# Editing a minibinder against a sigma-E family factor

The target is an Actinomycetes RNA polymerase sigma-70 factor of the sigma-E family: MLAIDEASYGEFVGGRQRALLRTAFLLTGDWHLAEDLVQETLAKLYVAWRRVLRCENAEAYARKTLLNAYIDSTRRPWRRERSVDVVPEQAGAGDPADGTDPGARGQLLAALAGLPAGRRAVLVLRFWEDQSVEQVADLLGCSTGNVKSQTSRGLQQLRDVLGPQMLATIEEQR

The starting binder has 80 residues: SYLEKVRNFLEKALNAGPKDAKWYVRFLYYIAKVVLSQPEELTDDEKEIKKEMRKAVKKFEKTGDPDEFLKNMSEVFDNH

Modelled complex:
Amino acid sequence: MLAIDEASYGEFVGGRQRALLRTAFLLTGDWHLAEDLVQETLAKLYVAWRRVLRCENAEAYARKTLLNAYIDSTRRPWRRERSVDVVPEQAGAGDPADGTDPGARGQLLAALAGLPAGRRAVLVLRFWEDQSVEQVADLLGCSTGNVKSQTSRGLQQLRDVLGPQMLATIEEQR
Amino acid sequence: SYLEKVRNFLEKALNAGPKDAKWYVRFLYYIAKVVLSQPEELTDDEKEIKKEMRKAVKKFEKTGDPDEFLKNMSEVFDNH
């Protein structure tokens, strides 16, 4: 890797590592798994960095790389990852930006971690990463009908756990 | 070129201080995994290097021993 390419990689990562980690935590529900996922994502970006530089949207490339790494991690049945039962080591005591209600954020994260992995990914992509139904379908390799169905089921499951007032407040504040 | 990325990050991992070593070893592991997954035409020497690198990666997945991993990865590149 040329010195200029390495510097541009470092600048890109430095500006985006926190956002990637947040998305990884939303997907995995576990900070250790999220850190591993981000490291894997950054390594993939490092190896492919010249290709990333030629993309019109390097952020989209990075998000797709993160999601693909996540999906692959859930397909390894022999893999010895702890089952995410899903109390992060410090539920509700994480590092939000905060002075707001960290308990509500912790409750949302726990509820998301209780969803099946595919359903959780659909919700995170639709509502926290602002992907369209069509974009999510392309990323996950499924139909737009499947995305819509998983969205509806995921929101119902979240409503059942969090209550409609909490969920509506989160959705309105976005 | 991909093998050069592994070699470059191996040097960072070997030179890391104690507080950083675990992070650099984990990153080296993921770079190696990505390189091993790349389809490419390779010389016979490069095929042997990847074969030995695959052994080091598989052993690290089994034992989790970072010092052993660094030693095995270093040996992959030292004899060439």

The site is a helical stretch of the target, running from polar D36, Q39 and E40 to a mostly hydrophobic patch of L42, A43, K44, Y46 and V47. The binder meets it with helices 1 and 2. Every structure and binding outcome here is computed, with nothing measured. Each trial edits the best design so far, called the parent.

## Trial 1: R26L and V34D

Problem: On binder helix 2, R26 forms a salt bridge with target D36, and V34 rests against target K44 and V47. True or false: with R26L and V34D, predicted binding falls below the parent's.

Solution: True, and the model cannot place the binder reliably. Losing the salt bridge or putting a charge beside target V47 could each be responsible.

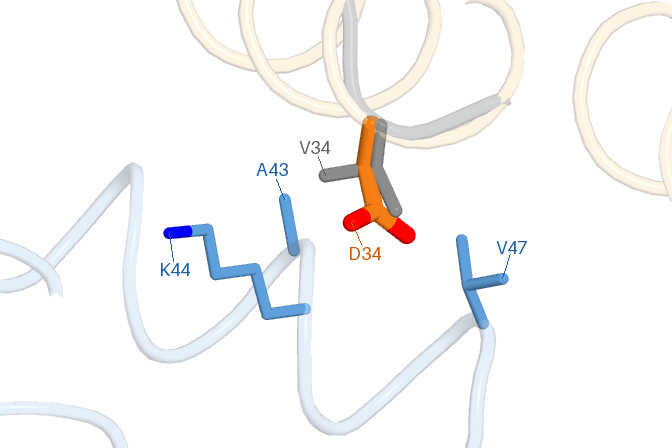
V34D overlaid on the parent's pose, with the old side chain gray, the new one orange, and target A43, K44 and V47 blue. Each close-up shows one of several predicted models, with close polar atoms joined by dashes; the text counts only contacts that most of the models share.

## Trial 2: F27K and Y30A

Problem: On helix 2, F27 touches target L42 and A43, while Y30 touches target Q39 and E40. Would F27K and Y30A make the complex more or less stable?

Solution: Less stable, by prediction, with no clear docking position. Removing both rings probably sacrifices too much packing.

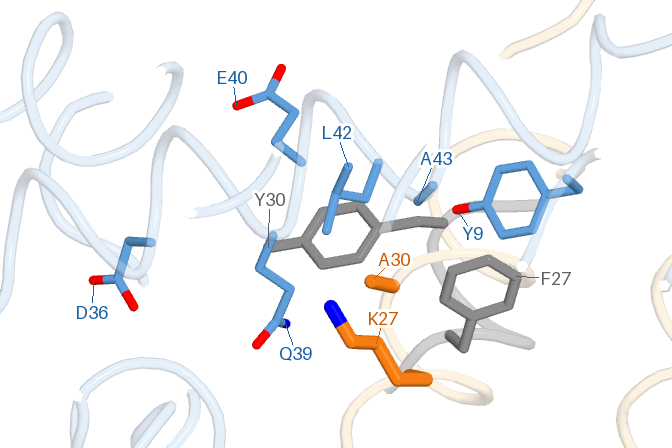
F27K and Y30A, with target Q39, E40, L42 and A43.

## Trial 3: K5L

Problem: K5, on helix 1, lies against target Y46 and V47. What is the expected affinity change for K5L?

Solution: An increase, so this becomes the parent. L5 contacts target V47, a nonpolar surface that likely suits leucine better than charged lysine.

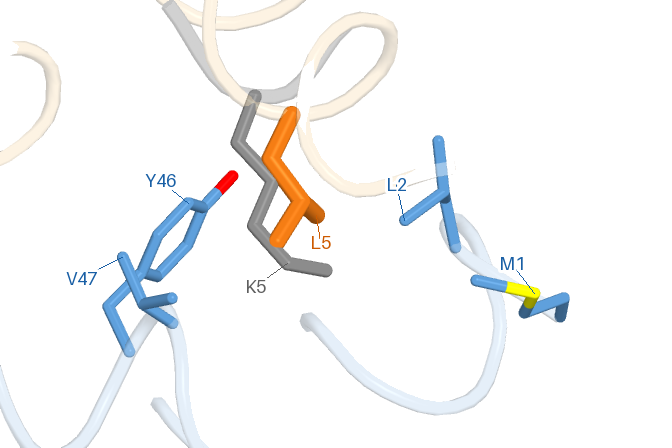
K5L, with target M1, L2, Y46 and V47.

## Trial 4: F27K

Problem: Binder F27 now covers target Q39, L42, A43 and Y46. Does F27K alone leave binding unchanged?

Solution: No, predicted binding goes down. K27 hydrogen-bonds to target Q39 but loses the ring's packing, and binder W23 lets go of that glutamine. The hydrophobic patch seems a poor home for a charge.

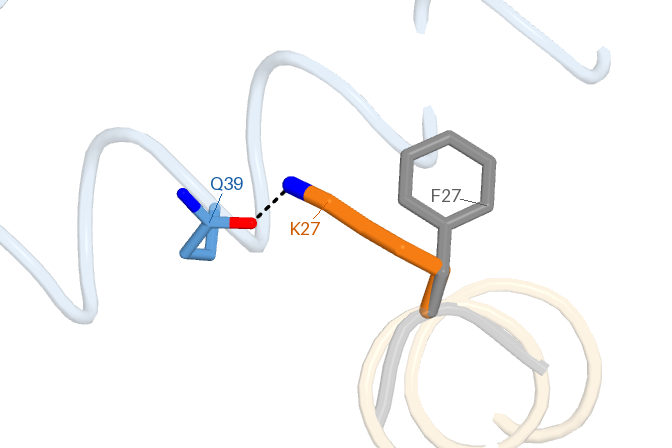
F27K, with the parent overlaid on the new pose beside target Q39.

## Trial 5: R26Y

Problem: Binder R26 pairs with target D36. What does R26Y do to affinity?

Solution: It lowers predicted affinity sharply, leaving no trustworthy pose. Neutral tyrosine cannot replace the salt bridge, which suggests that the positive charge matters.

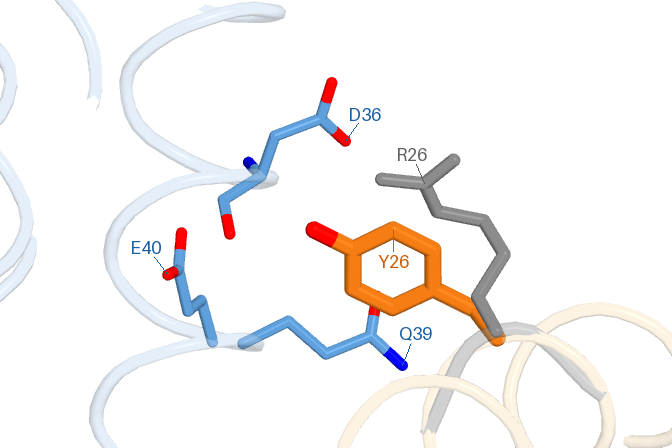
R26Y overlaid on the parent's pose, with target D36, Q39 and E40.

## Trial 6: F9Q

Problem: F9, on helix 1, only grazes target Y46. Is the binder improved by F9Q?

Solution: It appears so in the prediction, and the edit is kept. Q9 also just brushes target Y46. Binder L5 gains target I4, and binder I31 takes over from V35 against target V47. These shifts don't clearly explain the gain.

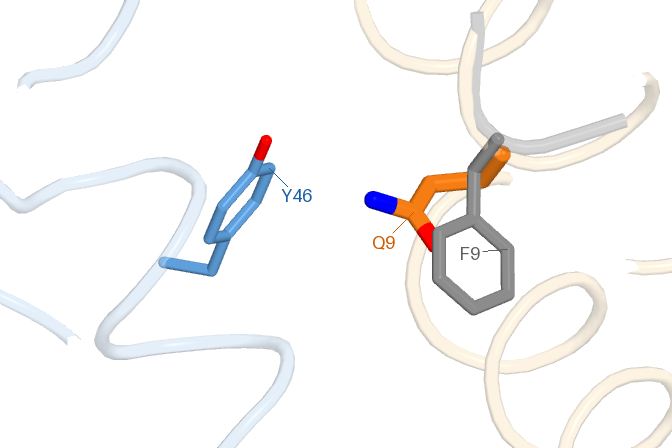
F9Q, with the parent overlaid on the new pose beside target Y46.

## Trial 7: R26K

Problem: Binder R26 still bridges to target D36. True or false: with R26K, the binder no longer binds as well as the parent.

Solution: False; predicted binding is about equal, and the parent stays. K26 keeps the bridge and touches target Q39, though binder Y30 loses its hydrogen bond to target D36. Either positive side chain seems to serve.

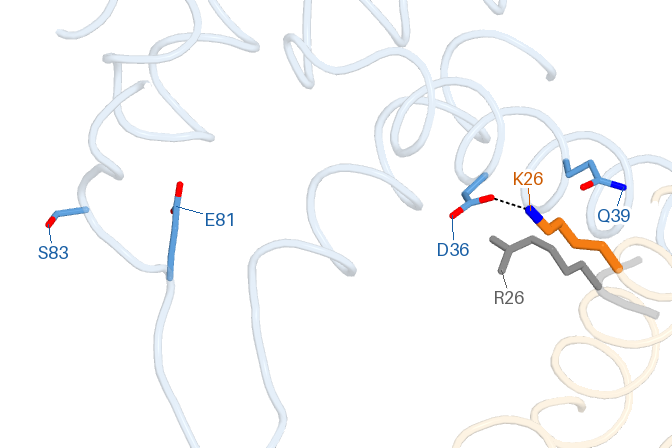
R26K, with target D36, Q39, E81 and S83.

## Trial 8: S1A and E61L

Problem: Binder S1, at the chain's tip, skims target M1, while E61 on helix 3 has no lasting target contact. Would S1A and E61L make the complex more or less stable?

Solution: Far less stable in the model, which finds no convincing placement. The contacts don't explain this, and neither edit can be singled out.

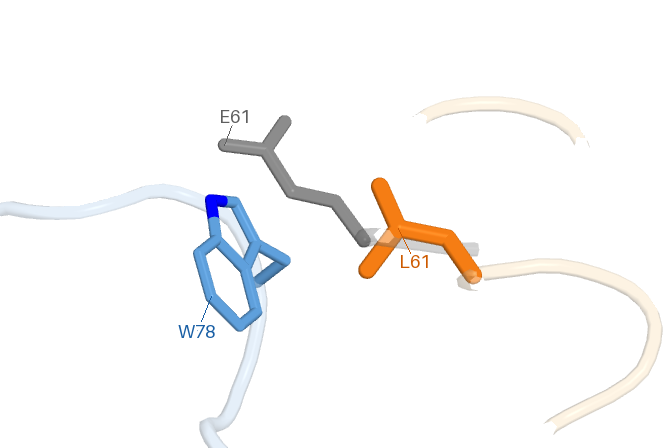
E61L overlaid on the parent's pose, with target W78.

## Trial 9: L14K

Problem: L14, on helix 1, makes no consistent contact with the target. What is the expected affinity change for L14K?

Solution: None to speak of, so the parent stays. K14 also sits off the interface, probably why its charge is tolerated.

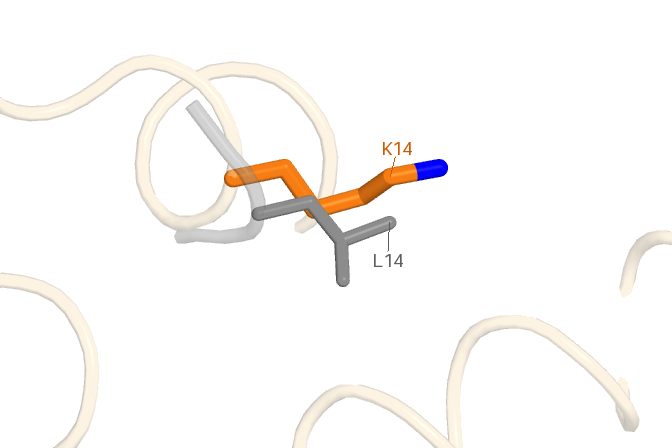
L14K, with no target residue close enough to draw.

## Trial 10: Q9L and F27M

Problem: Binder Q9 brushes target Y46, and F27 covers target Q39, L42, A43 and Y46. Do Q9L and F27M leave binding unchanged?

Solution: No, predicted binding drops steeply. L9 settles against target Y46 and M27 keeps the hydrophobic contacts, but the binder shifts, and both M27 and W23 come off target Q39. That loss may matter, though either edit could cause it.

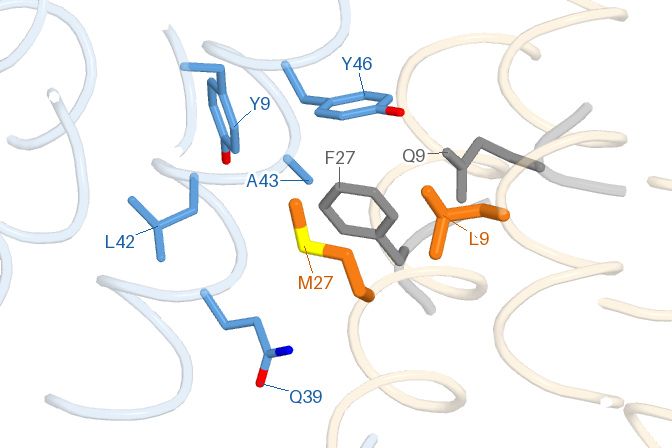
Q9L and F27M, with target Q39, L42, A43 and Y46.

## Trial 11: D20Q

Problem: D20, on helix 2, has no regular partner on the target. What does D20Q do to affinity?

Solution: It leaves predicted affinity about unchanged and is not kept. Q20 finds no partner either, so this charge seems unimportant.

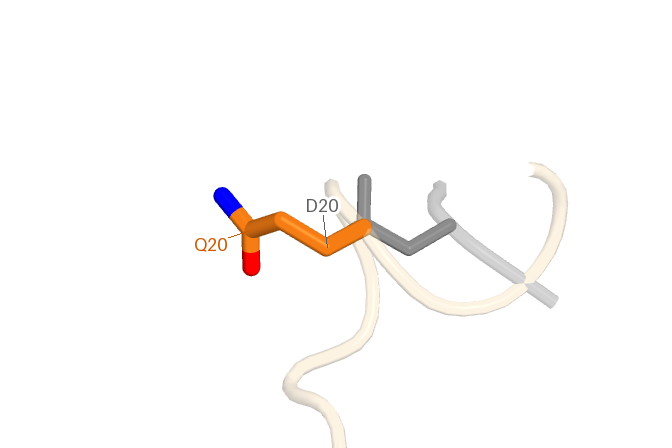
D20Q, with no target residue within drawing range.

## Trial 12: Q9N and Y29L

Problem: Binder Q9 lightly touches target Y46, while Y29 on helix 2 lies outside the interface. Is the binder improved by Q9N and Y29L?

Solution: It appears not; modelled binding worsens. N9 nestles against target Y46 and hydrogen-bonds to it, L29 remains uninvolved, and binder I31 loses target V47. The cause is unclear, but an added hydrogen bond guarantees nothing.

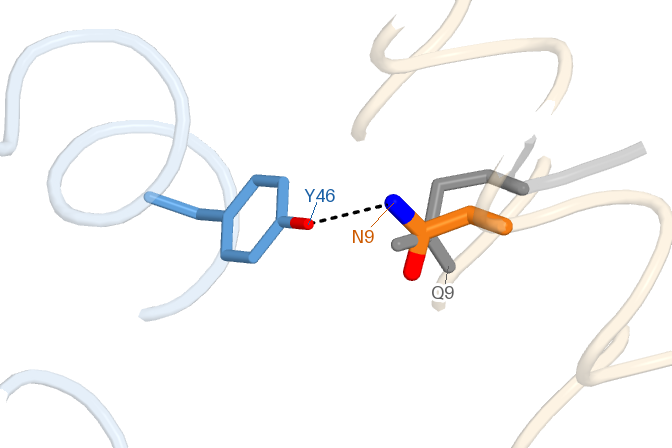
Q9N, with target Y46.

## Trial 13: F27L

Problem: Binder F27 sits against target Q39, L42, A43 and Y46. True or false: with F27L, binding falls below the parent's.

Solution: False; it is predicted to bind about as well, and the parent stays. L27 retains target L42 and A43 and makes a backbone hydrogen bond with target Q39. A sizeable hydrophobic side chain can apparently stand in for the ring.

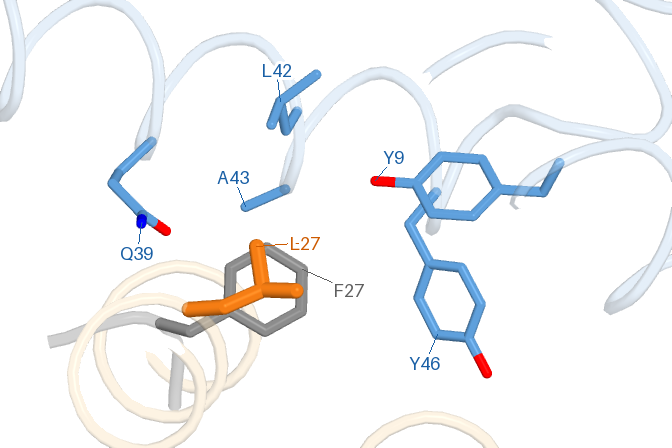
F27L, with target Y9, Q39, L42, A43 and Y46.

## Trial 14: I31V and V34Q

Problem: On helix 2, I31 touches target A43, Y46 and V47, and V34 touches target K44 and V47. Would I31V and V34Q make the complex more or less stable?

Solution: More stable, by prediction, and both carry forward. V31 keeps target A43 and Y46, Q34 keeps both partners, and binder L5 and V35 regain target Y46 and V47, respectively. Smaller valine may let the helices settle, or glutamine may suit the polar edge by target K44; neither is tested alone.

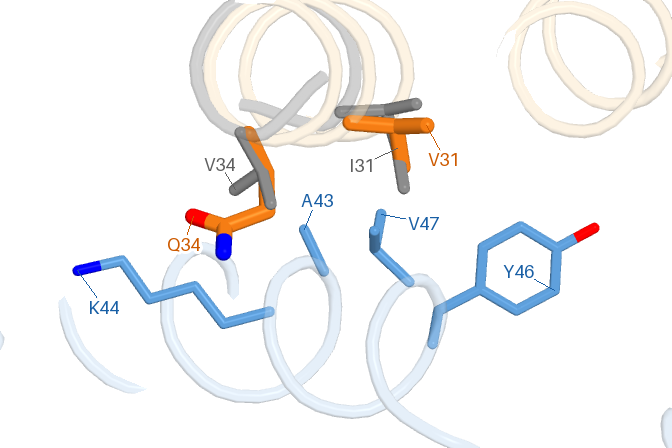
I31V and V34Q, with target A43, K44, Y46 and V47.

## Trial 15: F27V

Problem: In the new parent, F27 still spans target Q39, L42, A43 and Y46. What is the expected affinity change for F27V?

Solution: A decrease. V27 reaches only target Q39, the binder moves, and its Q9 and W23 lose hydrogen bonds to target Y46 and Q39, respectively. Valine is probably too short to fill the space as leucine does.

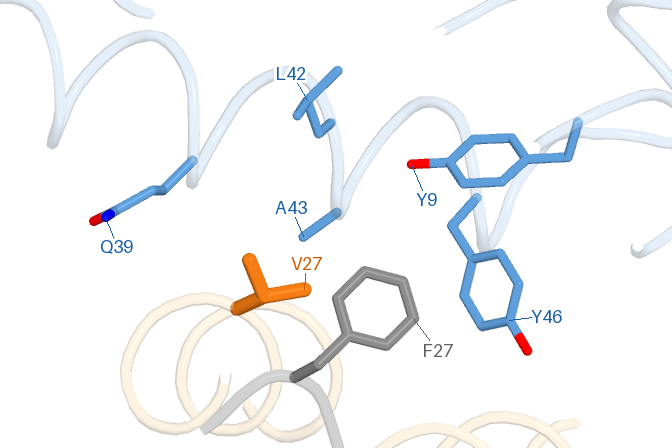
F27V, with target Y9, Q39, L42, A43 and Y46.

## What this target wants

The best design carries K5L, F9Q, I31V and V34Q, and is predicted to bind far better than the start: SYLELVRNQLEKALNAGPKDAKWYVRFLYYVAKQVLSQPEELTDDEKEIKKEMRKAVKKFEKTGDPDEFLKNMSEVFDNH

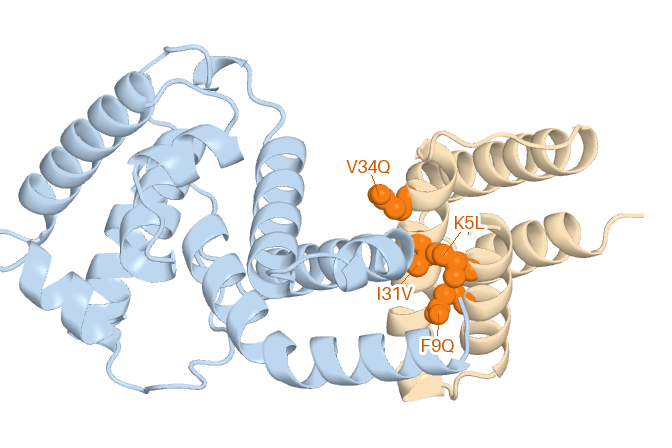
The final complex, with the target pale blue, the binder pale orange and the changed side chains as orange spheres.

On binder helix 2, the predictions favor arginine or lysine at 26, facing target D36, and phenylalanine or leucine at 27, over target L42 and A43. Binder W23 and Y30 flank these, both touching target Q39. Valine at 31 and glutamine at 34 are favored as a pair.

On helix 1, they favor leucine at 5, against target Y46 and V47, and glutamine at 9, which hydrogen-bonds to target Y46 in the final model. There, binder K12 also forms a salt bridge with target E6.

The predictions argue against removing the positive charge at 26, or placing a charged or short side chain at 27. They also counsel care outside the main interface, where L14K and D20Q are tolerated but S1A with E61L is very costly.